# Variants of an antibody Fv against a Petrotoga cofactor biosynthesis domain

The target is the dinitrogenase iron-molybdenum cofactor biosynthesis domain-containing protein from Petrotoga.

Target sequence: MKIALGIKGSSVNNTHFGMSEKYRIYELENGMLNFIEERINDNFTQHKHSEVEDIMEILSDCNVWVAKSKGKKSKEVIMKSGYTPLIINSDSIQEAEKKIVKALDHR

Starting Fv, with heavy chain (HC) and light chain (LC) each numbered sequentially: VH: EVQLVESGGGLVQPGGSLRLSCAASGFIFSIYNMNWVRQAPGKGLEWVGQIEDQLNDYTTHYAESVKGRFTISRDDSKNSLYLQMNSLKTEDTAVYYCARALPSSLYLIAYWGQGTTVTVSS VL: DIVMTQTPLSLSVTPGQPASISCKSSQSLVDSDGDNDFNWVLQKPGQSPQRLIYEASNRDSGVPDRFSGSGSGTDFTLKISRVEAEDVGVYYCMQGYSLPTFGQGTKLEIK

Predicted structure:
């Protein structure tokens, strides 16, 4: 299971997921969240969201897309595209990582 | 594909107890708020209660009509939702549905199970 | 609790004719994202409930385009442009702005 966490500046992105500057990519195995890489959002602008299709070009292999904000994009559209949106209430990347494990580790 | 399958319904006398189960598949169960909804014979839909996900500490909410008698629980490792019903009354006679809300939002129910029938009768 | 009031409670329609169902909530259902936390649900005879319209106006997958939802805030309407025999059942509005509540239901029958 690959997980993408939206980042803006040095923190978890608190706006629309498509307004992330970069994404931190993890793999969750046996309750362990392993950092894989960061992916730069080349479509990033200060004034516009990326569309779900644009985000898919970056994150198509990530099952779970993690952000702090609900955003204006419909969760239904993301889910119909085959991805799972996870909303967490954390600004800190370290705390977000702990909450991702807590939410997704179901053993 | 999302599936919710209820079981454990049956005939029980007033004052008795019954435990319902709901087996979930086709989605990441642990991140959804889960609901019980019931329908008395010939009547409309009535929300029974909800259990939130682990990030919200499995907080439970109940309709006033069942508060103190019914207990909702879940086991995320088994993708299962439960309803323990105690001190049953004839007005608890209904089809009981397991229902899934949207992720992280909320109370808005998106998917429904097939239901299991509970009959409370002397 | 948010009270959901449906009108009418029963509707008998000649096939091919339009139908309209109203639902009013006791408070606004617009959330912080600007979305209406409001669904229409259909229960066909002998079946479990299933979502028909989500967020007031969006048809669920497989729902014919003769169904349309409209409204915002406290006043919502479901319209069927041409009723067909397969449309019989009970239509419920529901809110998910807070702990879920349902309207009383509207039974649609063919005349």
């Amino acid at each position: 299971m690959k997980i993408a966490l939206g980042i803006k500046g040095s923190s978890v992105n608190n706006t629309h997921f498509g307004m992330s500057e970069k994404y931190r990519i993890y793999e969750l195995e046996n309750g362990m969240l392993n950092f894989i890489e960061e992916r730069i959002n080349d479509n990033f602008t200060q004034h516009k969201h990326s569309e779900v299709e644009d985000i898919m070009e970056i994150l198509s292999d990530c099952n779970v897309w993690v952000a702090k904000s609900k955003g204006k994009k419909s969760k239904e559209v993301i889910m119909k595209s085959g991805y799972t949106p996870l909303i967490i209430n954390s600004d800190s990347i370290q705390e977000a990582e702990k909450k991702i494990v807590k939410a997704l580790d179901h053993r | 594909e999302v599936q919710l399958v209820e079981s454990g319904g049956g005939l029980v006398q007033p004052g008795g107890s019954l435990r319902l189960s709901c087996a979930a598949s086709g989605f990441i169960f642990s991140i959804y708020n889960m609901n019980w909804v019931r329908q008395a014979p010939g009547k409309g839909l009535e929300w029974v209660g909800q259990i939130e996900d682990q990030l919200n500490d499995y907080t439970t909410h109940y309709a006033e009509s069942v508060k103190g008698r019914f207990t909702i629980s879940r086991d995320d490792s088994k993708n299962s939702l439960y309803l323990q019903m105690n001190s049953l009354k004839t007005e608890d006679t209904a089809v009981y549905y397991c229902a899934r809300a949207l992720p992280s939002s909320l109370y808005l129910i998106a998917y429904w199970g097939q239901g299991t029938t509970v009959t409370v009768s002397s | 609790d948010i009270v959901m009031t449906q009108t009418p409670l029963s509707l008998s329609v000649t096939p091919g004719q339009p139908a309209s169902i109203s639902c009013k909530s006791s408070q606004s259902l617009v959330d912080s994202d600007g979305d209406n936390d409001f669904n229409w649900v259909l229960q066909k005879p002998g079946q479990s409930p299933q979502r028909l319209i989500y967020e007031a106006s969006n048809r669920d997958s497989g729902v014919p385009d003769r169904f349309s939802g409209s409204g915002s805030g406290t006043d919502f309407t479901l319209k069927i442009s041409r009723v067909e025999a397969e449309d019989v059942g009970v239509y419920y509005c529901m809110q998910g702005y807070s702990l879920p509540t349902f309207g009383q239901g509207t039974k649609l029958e063919i005349k």

All structures here, and all gains, losses and ties in binding, are computed rather than measured.

## Trial 1: LC E55T

LC Glu55, in CDR-L2, has no steady contact with the target in the starting design, which is the first reference. Introducing E55T increases the predicted affinity, and the variant becomes the reference. Thr55 packs against target Lys72, and HC Leu102 also gains contact with that lysine. A shorter, neutral side chain may let Lys72 settle between the two chains.

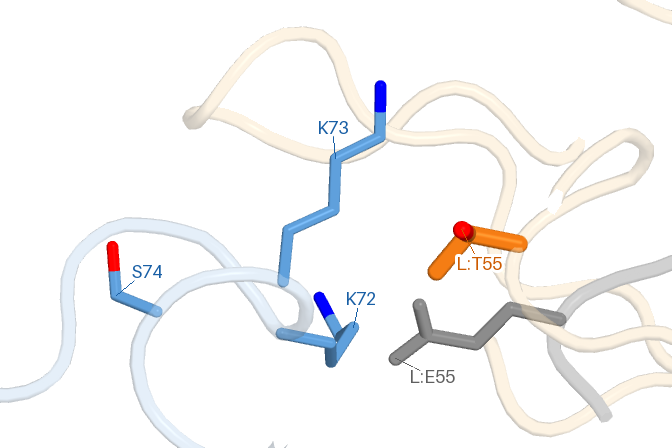
LC E55T near target Lys72, Lys73 and Ser74, with the old side chain gray, the new one orange and target residues blue. Only one of the repeated predictions is pictured each time, with dashes for its possible hydrogen bonds; the text goes by what most predictions agree on, which may be fewer bonds.

## Trial 2: HC L102S

HC Leu102, in CDR-H3, lies against target Lys72 and Glu76. With L102S, the Fv is predicted to bind far more loosely, and the swap is dropped. The variant has no reliable bound structure. Serine probably cannot cover the hydrocarbon stems of these charged residues as leucine does.

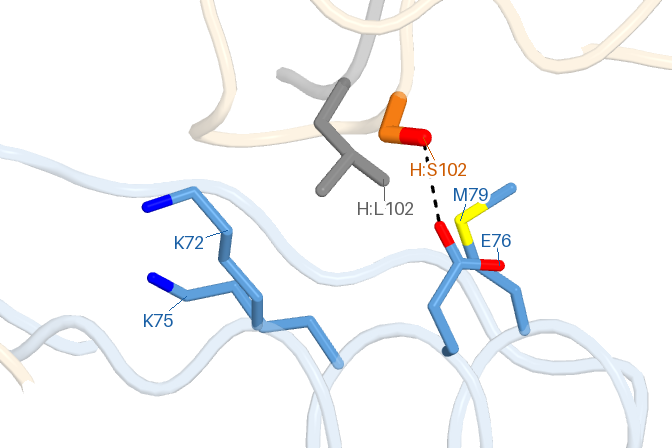
HC L102S with target Lys72, Lys75, Glu76 and Met79.

## Trial 3: HC Q54V

HC Gln54, in CDR-H2, rests on target Lys102. The Q54V variant is modelled to bind more tightly than the reference and replaces it. Valine keeps the Lys102 contact and adds target Ala103. A nonpolar side chain seems to suit this helical surface better than a flexible amide.

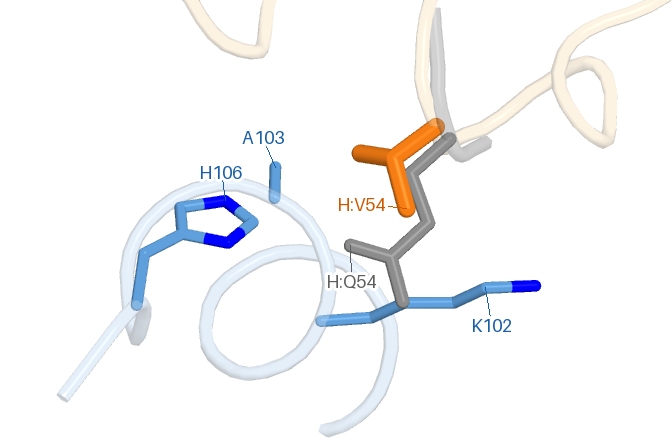
HC Q54V beside target Lys102, Ala103 and His106.

## Trial 4: LC Y54W

LC Tyr54 is a framework residue that packs against target Glu76. Given Y54W, the Fv is expected to bind much as before, so tyrosine stays. Tryptophan touches target Lys73 as well as Glu76, while HC Leu106 loses contact with target Lys72. The gain and the loss may cancel.

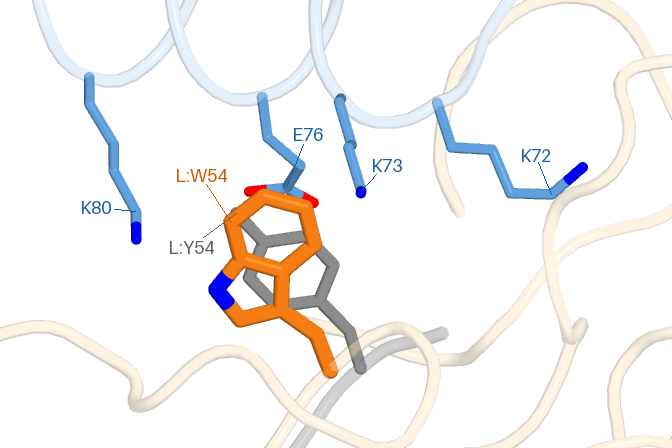
LC Y54W among target Lys72, Lys73, Glu76 and Lys80.

## Trial 5: HC L55H

HC Leu55, in CDR-H2, sits against target Lys99, Lys102 and Ala103. L55H is a large step down in predicted binding, and the reference stands. Histidine keeps Lys99 and Ala103 but loses Lys102, and HC Leu106 comes away from target Lys72. A flat, polar ring probably fits this helix less well than a branched aliphatic chain.

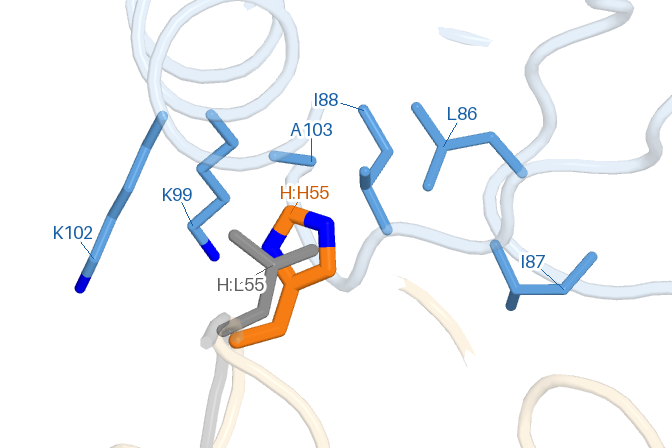
HC L55H with target Leu86, Ile88, Lys99, Lys102 and Ala103.

## Trial 6: HC L55A

This swap shortens the same leucine, which spans target Lys99, Lys102 and Ala103, to a methyl group. Introducing L55A sharply decreases the computed affinity, so leucine is retained. No dependable model of the complex emerges. Alanine is nonpolar too, which suggests that the site needs size as well as hydrophobicity.

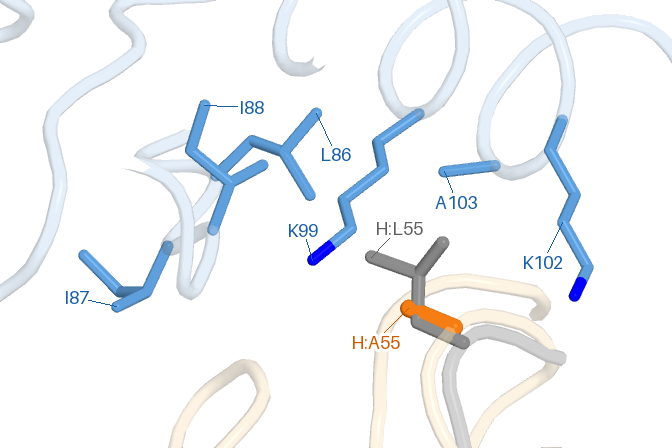
HC L55A near target Lys99, Lys102 and Ala103.

## Trial 7: HC Y32F

HC Tyr32, in CDR-H1, packs against target Met79. With Y32F, predicted binding is tighter, and the swap joins the reference. Phenylalanine touches the same methionine, so the contacts alone do not explain the gain. One possibility is that the tyrosine hydroxyl is costly to bury beside a nonpolar side chain.

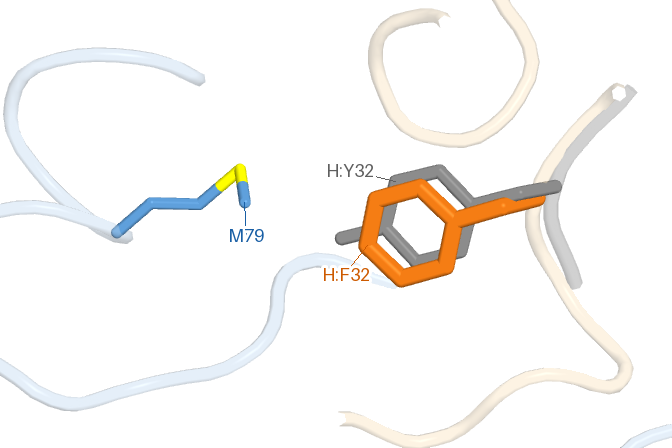
HC Y32F beside target Met79.

## Trial 8: HC L55A

The alanine swap is repeated with HC Phe32 now in place, and HC Leu55 still touches target Lys99, Lys102 and Ala103. The variant is predicted to bind far less tightly than the reference and is set aside. Ala55 makes no lasting target contact. Elsewhere, LC Asp37 gains contact with target Lys72 as LC Thr55 loses it, and LC Asp60 forms a salt bridge with target Lys80. These shifts apparently cannot make up for the missing leucine.

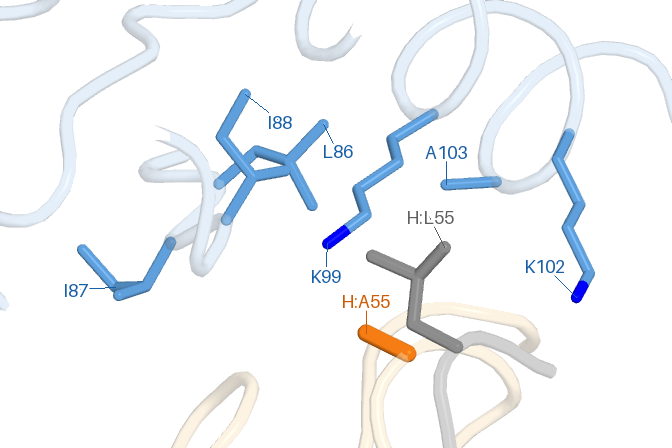
HC L55A with target Leu86, Ile88, Lys99, Lys102 and Ala103.

## Trial 9: HC V54I

HC Val54 contacts target Lys102 and Ala103. If the Fv is given V54I, it is expected to bind about equally well, and valine stays. Isoleucine touches only Lys102, and the salt bridge from HC Asp57 to that lysine is lost. The extra carbon appears to be tolerated without adding useful packing.

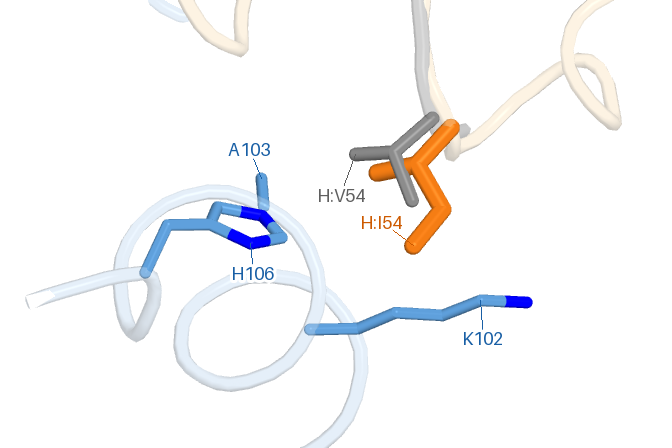
HC V54I near target Lys102, Ala103 and His106.

## Trial 10: HC V54A

Here the valine on target Lys102 and Ala103 is made smaller. V54A brings essentially no change in predicted binding and is not kept. Alanine only grazes target Lys102, Ala103 and His106, and HC Ile28 loses contact with target Leu104. Since alanine, valine and isoleucine fare alike, the gain in trial 3 may owe more to removing glutamine than to added packing.

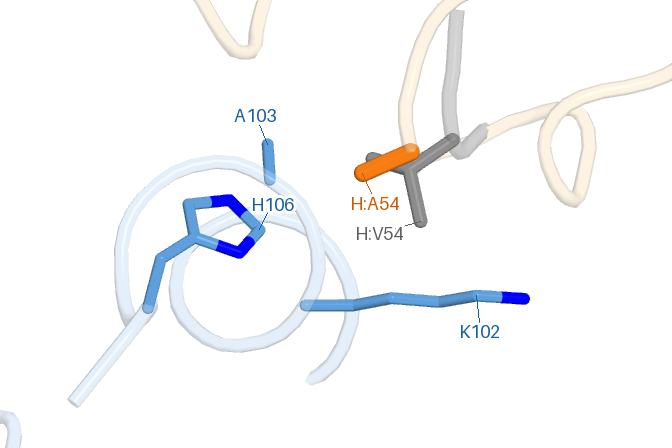
HC V54A with target Lys102, Ala103 and His106.

## Trial 11: HC S105W

HC Ser105, in CDR-H3, just brushes target Lys72. Introducing S105W decreases the predicted affinity, and serine remains. Tryptophan does pack against Lys72, so the contacts give no clear reason for the drop. Its bulk may strain the loop or crowd the space around the lysine.

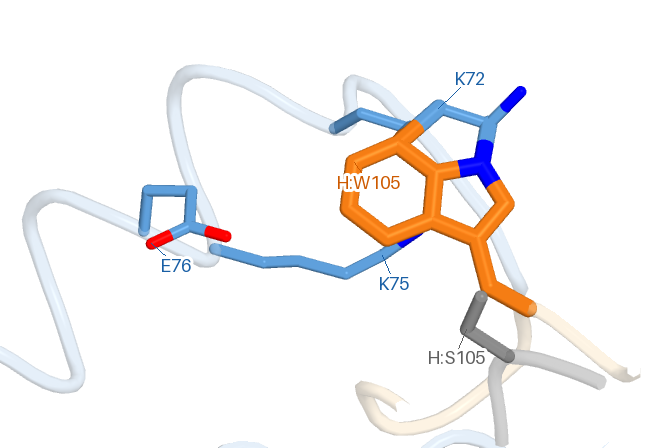
HC S105W beside target Lys72, Lys75 and Glu76.

## Trial 12: LC D33R

LC Asp33, in CDR-L1, lies against Lys70 in a target loop. With D33R, modelled binding is much looser, and the reference is unchanged. Arginine trades that contact for a hydrogen bond to target Ser69, and HC Ser30 no longer packs against target His106. Charge is the likely cause, as the swap turns a negative group positive beside a lysine-rich stretch.

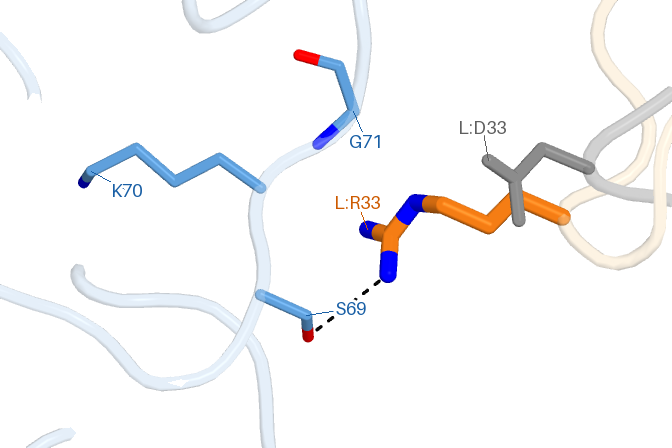
LC D33R near target Ser69, Lys70 and Gly71.

## Trial 13: HC I31Q

HC Ile31, in CDR-H1, touches Thr84 and Leu86 on a target strand and Ala103 on a target helix. The I31Q variant is computed to bind far more weakly than the reference and is discarded. Its position on the target is too uncertain to assign contacts. A polar amide is probably a poor match for this largely hydrophobic patch.

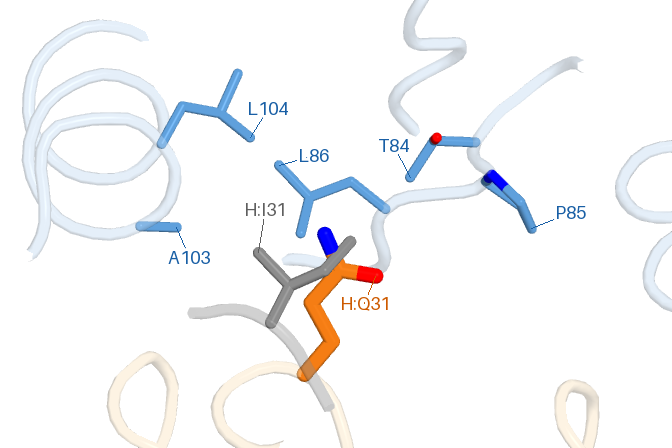
HC I31Q among target Thr84, Pro85, Leu86, Ala103 and Leu104.

## Trial 14: HC L55Y

This swap puts a large aromatic ring where HC Leu55 meets target Lys99, Lys102 and Ala103. Given L55Y, the Fv is expected to bind far worse, so leucine stays. The variant cannot be placed on the target with confidence. With histidine, alanine and tyrosine all faring badly, the site seems to depend on both the size and the aliphatic shape of leucine.

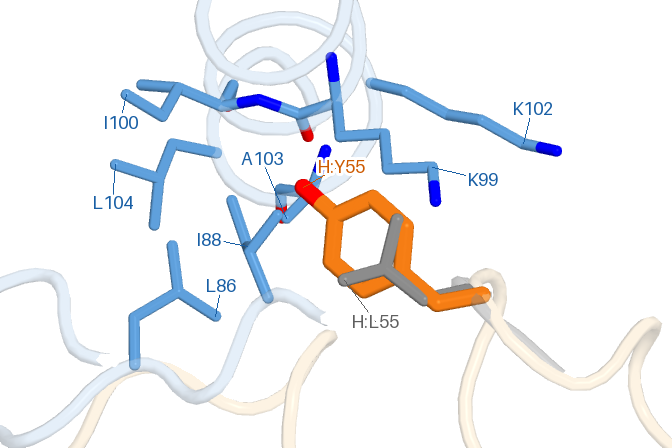
HC L55Y laid onto the reference's pose, with target Leu86, Ile88, Lys99, Lys102 and Ala103.

## Trial 15: HC L102R

HC Leu102 packs against target Lys72 and Glu76, which carry opposite charges. L102R is a large regression in predicted binding and is not carried forward. Arginine keeps both contacts, and adds a salt bridge to Glu76 and a hydrogen bond to the Lys72 backbone, so the contacts do not account for the loss. Taken with L102S, the result suggests that burying a polar group here costs more than its bonds repay.

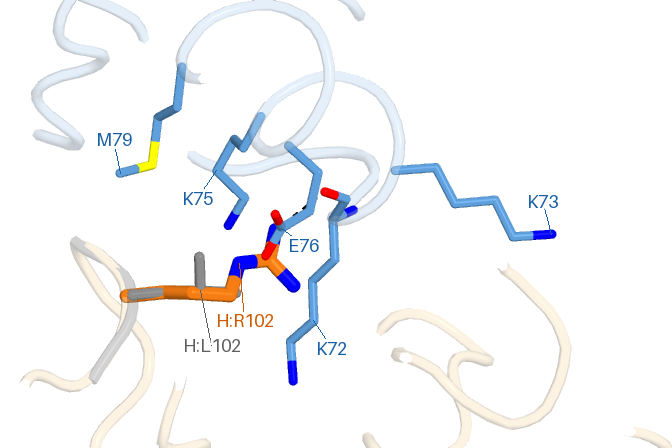
HC L102R with target Lys72, Lys73, Lys75, Glu76 and Met79.

## Trial 16: HC S105G

This swap removes the side chain of HC Ser105, which has only marginal contact with target Lys72. Introducing S105G leaves the predicted affinity about the same, and the reference keeps serine. Glycine has no steady target contact. LC Asp33 gains packing and a backbone hydrogen bond at target Gly71, and LC Asp37 meets target Lys72. The serine side chain seems to contribute little, although trial 11 suggests a limit on bulk here.

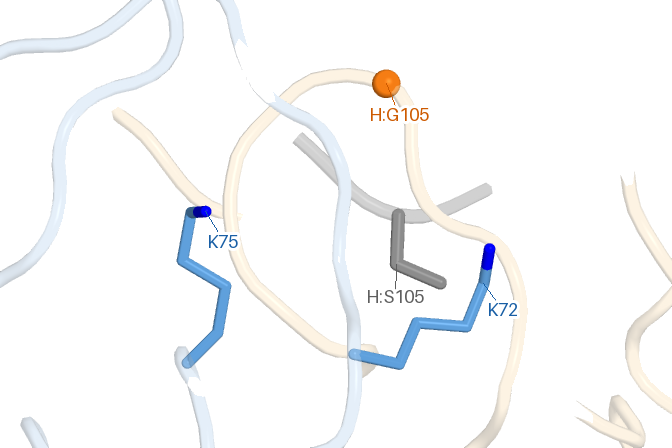
HC S105G near target Lys72 and Lys75.

## Trial 17: HC S30N

HC Ser30, in CDR-H1, hydrogen-bonds to the backbone of target Ala103 and rests against target His106. With S30N, the Fv is predicted to bind much like the reference, which stays as it is. Asparagine keeps the hydrogen bond, but both it and HC Asp76 lose His106, while HC Ser105 gains a hydrogen bond to target Lys75. Either small polar residue appears able to satisfy the Ala103 backbone.

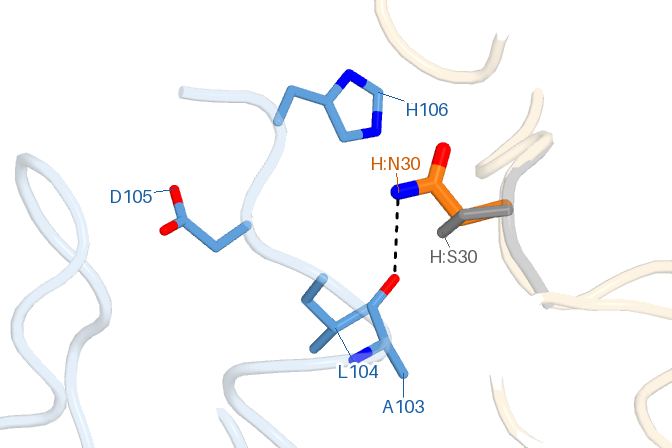
HC S30N beside target Ala103, Leu104, Asp105 and His106.

## Trial 18: HC L106S

HC Leu106, in CDR-H3, has no consistent target contact in the current reference. The L106S variant is predicted to bind more tightly and becomes the reference. Serine itself only skims target Lys72. However, LC Asp37 now packs against that lysine and LC Asp60 forms a salt bridge with target Lys80, although the like-charged LC Arg51 also comes close to Lys80. Removing the leucine's bulk may let the LC sit closer to the target.

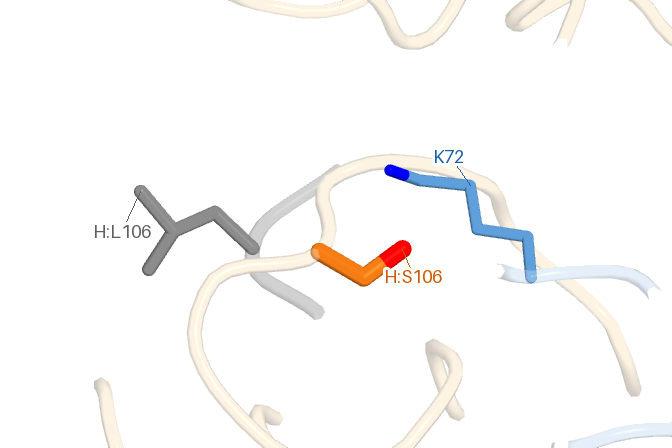
HC L106S with target Lys72.

## Final design

The best design carries LC E55T and HC Y32F/Q54V/L106S. It is predicted to bind far better than the starting Fv, with moderate confidence in the modelled interface.

Final sequence: VH: EVQLVESGGGLVQPGGSLRLSCAASGFIFSIFNMNWVRQAPGKGLEWVGQIEDVLNDYTTHYAESVKGRFTISRDDSKNSLYLQMNSLKTEDTAVYYCARALPSSSYLIAYWGQGTTVTVSS VL: DIVMTQTPLSLSVTPGQPASISCKSSQSLVDSDGDNDFNWVLQKPGQSPQRLIYTASNRDSGVPDRFSGSGSGTDFTLKISRVEAEDVGVYYCMQGYSLPTFGQGTKLEIK

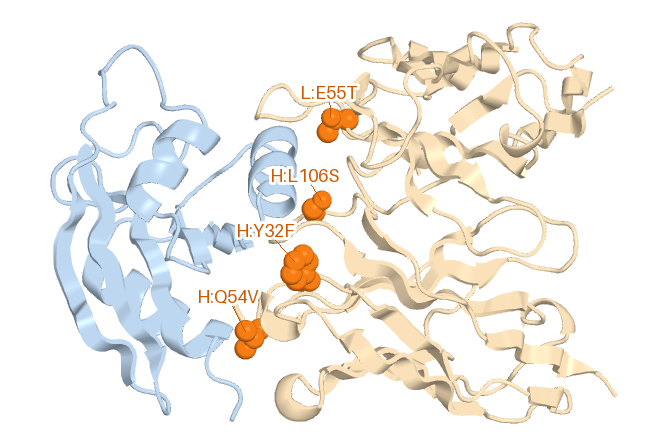
The final complex, with the target pale blue, the binder pale orange and side chains that differ from the start as orange spheres.

## What this target wants from a binder

The predictions favor medium-sized aliphatic side chains at the most sensitive HC positions: Ile31 on target Thr84, Leu86 and Ala103; Leu55 on target Lys99, Lys102 and Ala103; and Leu102 on target Lys72 and Glu76. Every replacement tried at these sites greatly weakens predicted binding. Phenylalanine is preferred to tyrosine at HC 32, against target Met79, and HC 54 accepts alanine, valine or isoleucine about equally.

On the LC side, the models favor acidic residues facing the target's lysines. In the final design, LC Asp31 and Asp37 form salt bridges with target Lys72, and LC Asp60 with target Lys80, though these aspartates are not themselves varied. Not every nearby position needs a charge: small, neutral, polar residues are favored at LC 55 and HC 106, close to target Lys72.

The predictions argue against a positive charge at LC 33, a bulky ring at HC 105, and polar or differently sized replacements for the aliphatic anchors. Added contacts alone are a poor guide, since both HC L102R and HC S105W gain them while losing predicted affinity.